Substitutions in a minibinder against a YgiT-type zinc finger protein

The target was a YgiT-type zinc finger protein.

Target sequence: MLTPICPLCGGQVVEKEVEKIVKGGNDVAILRVKAGVCEKCGERFYTKEVHKKIEYIRSELKQKATKMYKPIGRTYAYKSVID

Starting binder sequence: SNKFIVVRDGDTVEIFDGDTGKIVYEITFKSEDEADKLFKNADKADKIAKKLDPSKTLFYADHQ

Modelled complex:
Amino acid sequence: MLTPICPLCGGQVVEKEVEKIVKGGNDVAILRVKAGVCEKCGERFYTKEVHKKIEYIRSELKQKATKMYKPIGRTYAYKSVID
Amino acid sequence: SNKFIVVRDGDTVEIFDGDTGKIVYEITFKSEDEADKLFKNADKADKIAKKLDPSKTLFYADHQ
Repeated sequence: MLTPICPLCGGQVVEKEVEKIVKGGNDVAILRVKAGVCEKCGERFYTKEVHKKIEYIRSELKQKATKMYKPIGRTYAYKSVID
Repeated sequence: SNKFIVVRDGDTVEIFDGDTGKIVYEITFKSEDEADKLFKNADKADKIAKKLDPSKTLFYADHQ
């Protein structure tokens, strides 16, 4: 059961499906994942299995091992620092 | 109910008790990359958590 007390703020954590954006190198993947979400502060918590998958995807993006990913857009670098 | 939560913040990895909110383990590395190696290695984090309290289930806080 995934309903712990949030260690950041003490709020109640509830399970729901969320969008996770993962960046690795110059690439970005958009995922749907199950997470515990704090109702007070919005912090997200993942099971070991979900965490391992997110980190695996991050590694694949860094290595440009994205052959099986569906391209849905492009990542751009802005050419200057914004102050 | 009986949960630990792993958090990475910069060079530091922490494990919180999910019931009390207290830090039960903390380590600061020389770099963010070294902290990330522990954070990514869920089996190693699980081993640390089991030595602290084998009844606890481990969860991971979000990381950009």

Every structure and ranking described here was predicted by computation, and none was measured.

1. The first round made D43E in the binder's second helix, and the variant ranked level with the starting design, which remained the parent. Aspartate had formed salt bridges with target K48 and K52, and glutamate kept both. With the charge preserved, one extra methylene group apparently mattered little.

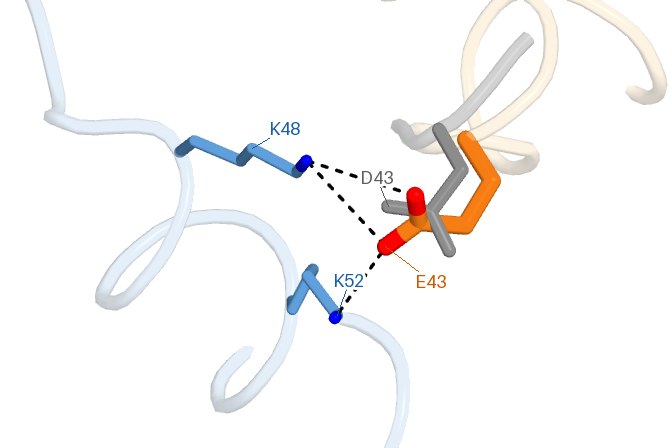
D43E beside target K48 and K52, with the old side chain in gray, the new one in orange and target residues in blue. These views use one predicted model apiece and draw its polar contacts as dashes; only those that persist from model to model count as bonds in the text.

2. F59I, in the fourth strand, ranked higher and became the parent. Phenylalanine had rested against target Y46 and T47, whereas isoleucine met target L2, T3 and F45. Its branched aliphatic side chain probably suited this largely nonpolar patch. Elsewhere, binder F16 gained contact with target L8, while binder D43 lost its salt bridge to target K52.

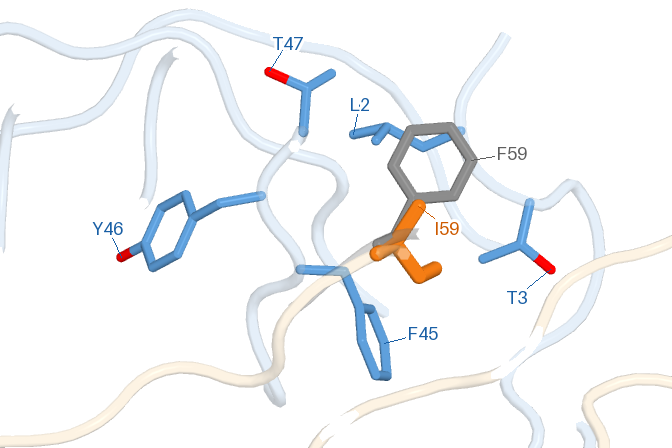
F59I with target L2, T3, F45, Y46 and T47.

3. K40Y in the first helix, combined with I59Y, left the ranking about unchanged, so the parent was kept. Binder Y40 retained lysine's contact with target E55 and added H51 and R58. Binder Y59 still touched target L2 but exchanged T3 and F45 for M1 and T47, and it hydrogen-bonded to the M1 backbone. The new contacts brought no net benefit, although one substitution could have masked the other's effect.

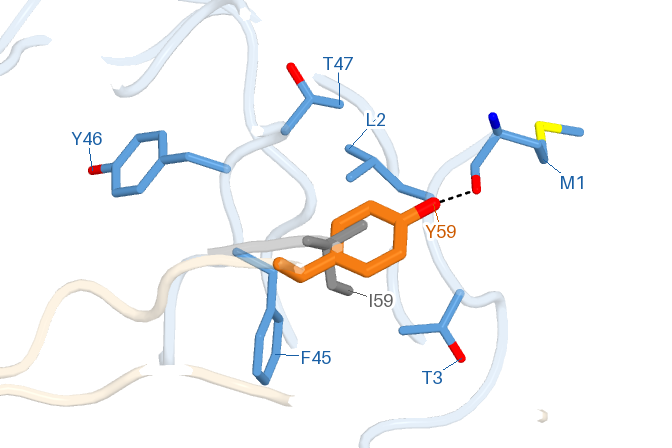
I59Y with target M1, L2, T3, F45, Y46 and T47.

4. I5V in the first strand and A61L in the fourth together ranked far higher, and both were carried forward. Valine kept isoleucine's contacts with target P7 and F45. Leucine lay against target F45, as alanine had, and also reached E43, although binder D62 lost a backbone hydrogen bond to that glutamate. Fuller packing around target F45 may explain the gain, but neither substitution was tested alone, so the credit belongs to the pair.

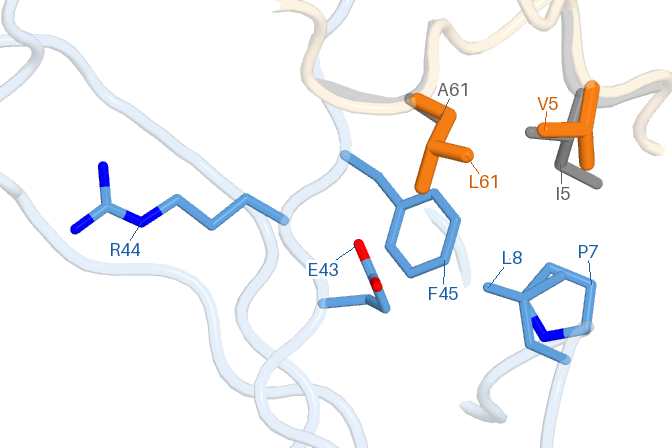
A61L and I5V with target P7, L8, E43, R44 and F45.

5. F16Y, in the second strand, ranked lower than the new parent. Phenylalanine had nestled against target P7 and L8, while tyrosine held no consistent contact with the target. A hydroxyl group is costly to bury without a hydrogen-bonding partner, which may have made it a poor match for these nonpolar residues.

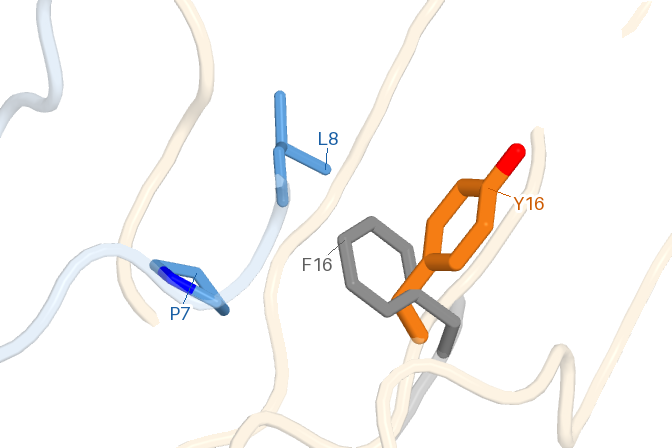
F16Y near target P7 and L8.

6. With F39S in the first helix, the design ranked far lower. Phenylalanine had lain against target H51 and E55 and made a backbone hydrogen bond with H51. In a shifted pose, serine instead touched target K52 and hydrogen-bonded to its backbone. Binder V5 also lost target F45, and binder F16 lost target P7 and L8, suggesting that the large side chain had helped seat the whole binder.

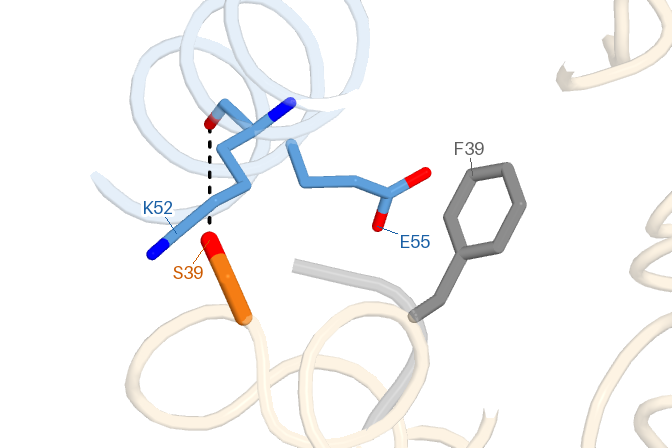
F39S with target K52 and E55, the old binder superimposed on the new pose.

7. I59V also ranked far below the parent. Valine is just one carbon smaller, yet it only grazed target L2, P7, F45 and Y46, where isoleucine had packed against L2, T3 and F45. Binder F16 lost target P7 as well. Valine seemed too short to fill the space, despite its similar chemistry.

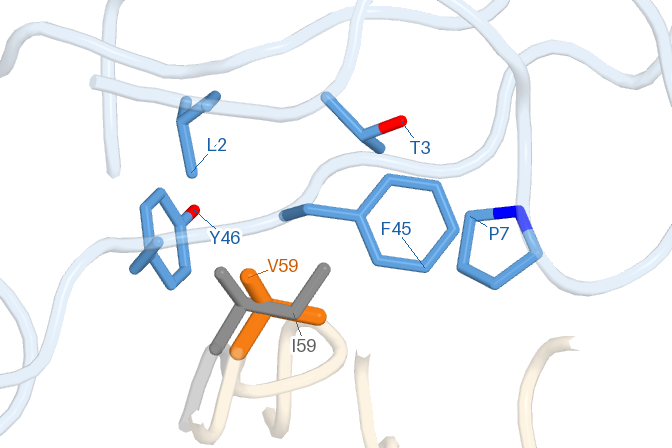
I59V with target L2, T3, P7, F45 and Y46.

8. This round tried F39R, which ranked far lower. The contacts with target H51 and E55 disappeared, and arginine found no lasting replacement. It might have been expected to pair with target E55, but a flexible, charged side chain apparently could not stand in for nonpolar packing here.

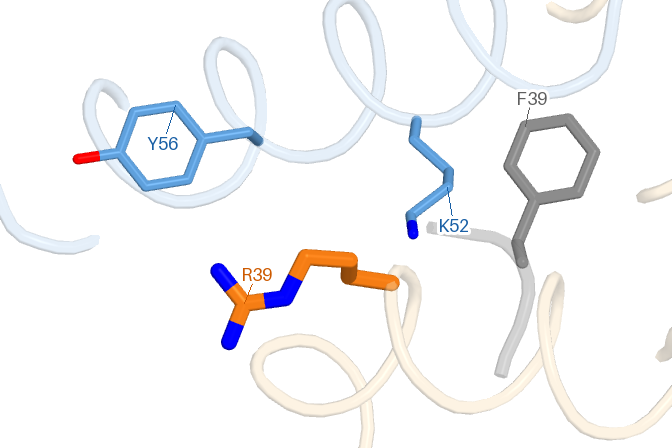
F39R with target K52 and Y56, the old binder superimposed on the new pose.

9. Pairing the loop substitution G18R with F39K put the variant far lower in the ranking. In the parent, binder G18 had only brushed target P7, while binder F39 sat against target H51 and E55. The variant could not be placed reliably on the target, so its contacts could not be interpreted. A charge at position 39 was a plausible cause, given round 8, but G18R may also have contributed.

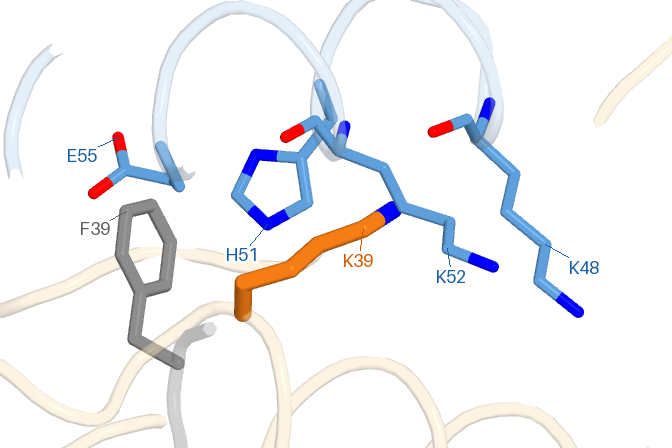
F39K with target K48, H51, K52 and E55, the variant superimposed on the parent's pose.

10. D36A, in the first helix, ranked far lower. Aspartate had formed a salt bridge with target K62 while lying near the like charge of target E55, and alanine made no persistent contact. Binder F16 also lost target P7 and L8, and binder I59 lost target L2. Any relief from repulsion was apparently outweighed by the missing salt bridge and looser packing.

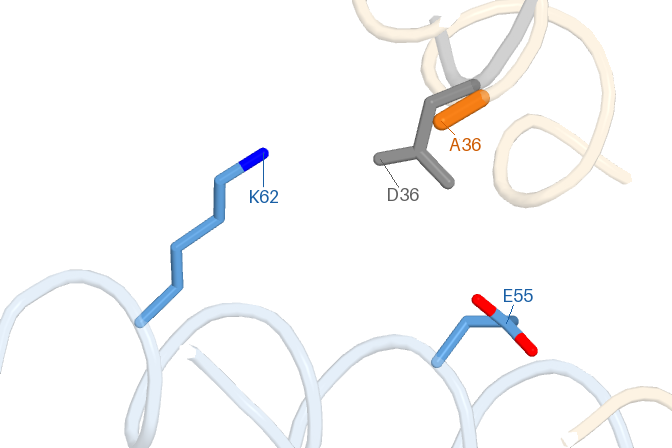
D36A with target E55 and K62.

11. At the binder's C-terminus, Q64W ranked far lower. Tryptophan preserved glutamine's backbone hydrogen bond with target R58, and its ring gained no packing partner. Binder F16 lost target P7, but the contacts did not account for so large a drop.

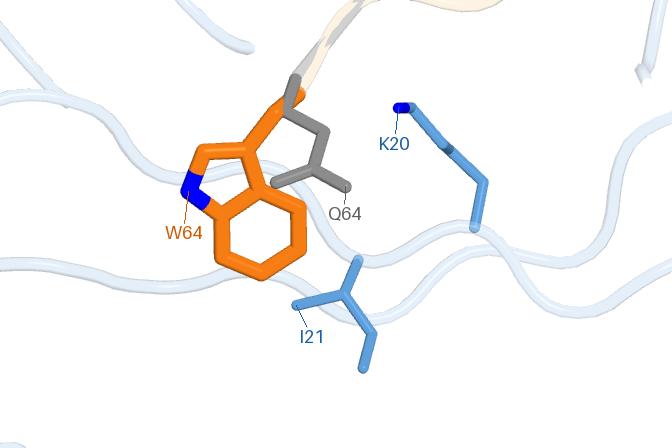
Q64W near target K20 and I21.

12. D43Y fell far below the parent. Aspartate had made a salt bridge with target K48, whereas tyrosine did not engage the target steadily. Since glutamate had been tolerated in round 1, an acidic side chain seemed to suit this lysine-bearing surface better than a bulky ring, though the lost bridge need not have been the cause.

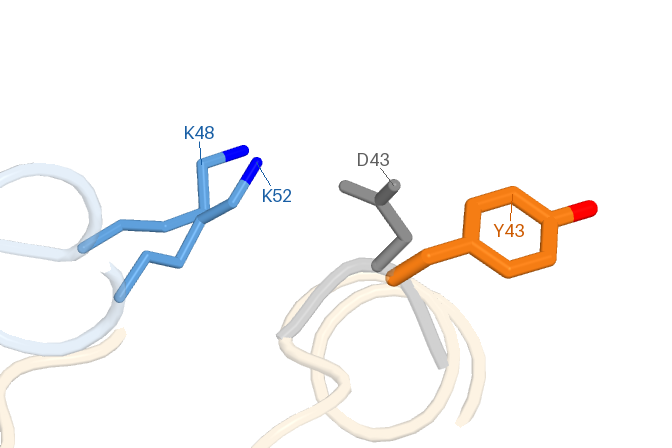
D43Y with target K48 and K52.

13. A42I, in the second helix, ranked higher and became the parent. Like alanine, isoleucine lay against target K48 and K52, and it probably covered more of their long hydrocarbon stems. The gain came even though binder D43 lost its salt bridge to target K48, suggesting that this bridge alone did not explain round 12.

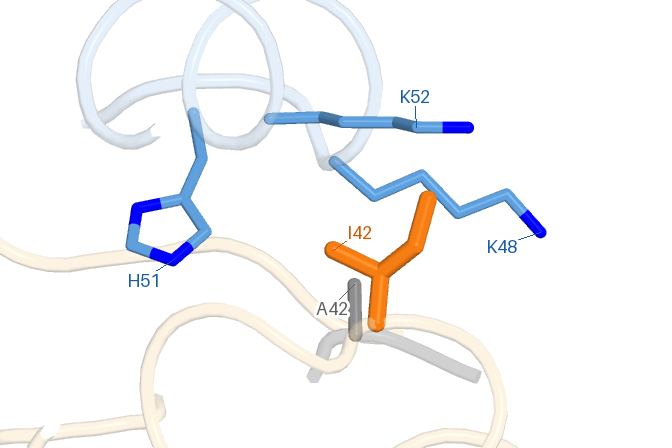
A42I with target K48, H51 and K52.

14. Q64W was tried on the new parent and again ranked far lower. This time tryptophan leaned on target I21, but the backbone hydrogen bond with target R58 was gone. Because the substitution fared badly both with and without that bond, the bulky ring itself may have been hard to accommodate at the terminus.

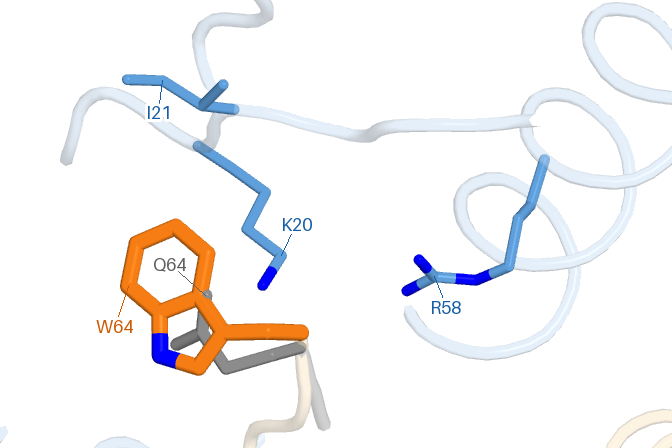
Q64W with target K20, I21 and R58.

15. Y60N, in the fourth strand, ranked far lower. Tyrosine had paired backbone to backbone with target Y46 while packing against target K48 and H51. With asparagine, the binder's placement became uncertain. Asparagine could in principle make the same backbone bond, so the loss of the ring, or a weaker preference for strand conformation, was the likelier explanation.

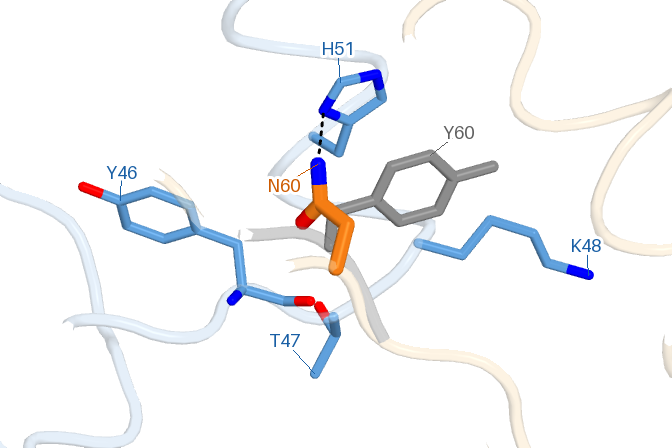
Y60N with target Y46, T47, K48 and H51.

16. F39M ranked about even with the parent and was not carried forward. Methionine reproduced the packing against target H51 and E55 and the backbone hydrogen bond with H51, although binder H63 lost its backbone hydrogen bond with target R58. Set beside serine and arginine, this suggested that position 39 needed nonpolar bulk but not necessarily a ring.

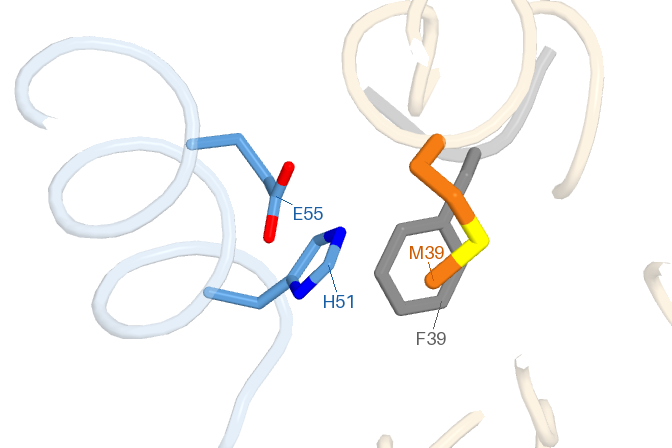
F39M with target H51 and E55.

17. D46E, in the second helix, ranked far lower. Glutamate kept the salt bridge with target K48 and added packing against it, but binder F16 lost target L8 and binder D36 lost its salt bridge with target K62. The local contacts did not explain the drop, though the longer side chain may have nudged the binder out of position. The same exchange had been neutral at position 43, so how conservative it was depended on its setting.

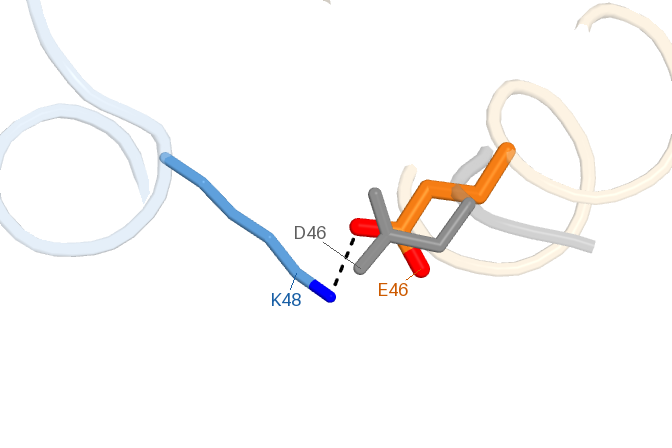
D46E beside target K48.

18. D36W ranked far below the parent. Tryptophan lay against target R58 but gave up the salt bridge with target K62, and binder H63 lost its backbone hydrogen bond with target R58. Both a small and a large uncharged replacement had now fared badly, pointing to a role for the negative charge.

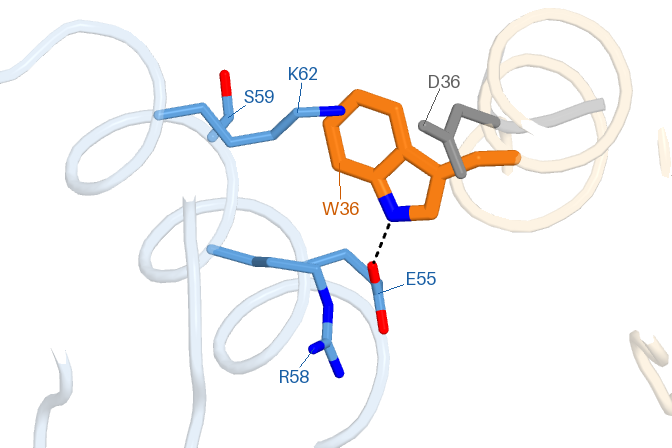
D36W with target E55, R58, S59 and K62.

The best design overall came from round 13. It carried I5V, A42I, F59I and A61L, ranked far higher than the starting design, and had a confidently predicted interface.

Final binder sequence: SNKFVVVRDGDTVEIFDGDTGKIVYEITFKSEDEADKLFKNIDKADKIAKKLDPSKTLIYLDHQ

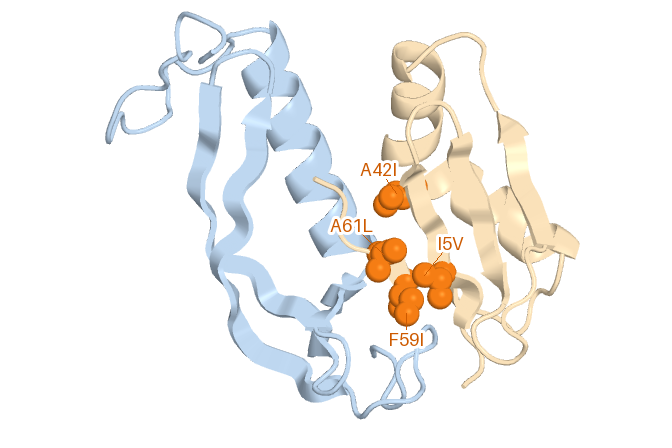
The final complex, with the target in pale blue, the binder in pale orange and the side chains that differ from the start as orange spheres.

Against this target, the predictions favored closely fitted nonpolar side chains over target L2, T3, P7, L8 and F45. On the binder, that meant isoleucine at 59 in preference to phenylalanine or valine, phenylalanine at 16 in preference to tyrosine, and V5 together with L61. Along the target helix bearing K48, H51, K52 and E55, they favored phenylalanine or methionine at binder position 39, isoleucine at 42 and tyrosine at 60, whose backbone also paired with the target's strand.

Around this packing, the predictions favored aspartates at binder positions 36 and 46, facing target K62 and K48 respectively, and an acidic residue at 43. Binder D62, never varied, formed a salt bridge with target K20 and hydrogen bonds with target R44 and Y46. The changes to avoid for predicted binding were a small polar or positively charged residue at 39, loss of the charge at 36, lengthening at 46, asparagine at 60, and bulky aromatic rings at 43 or 64.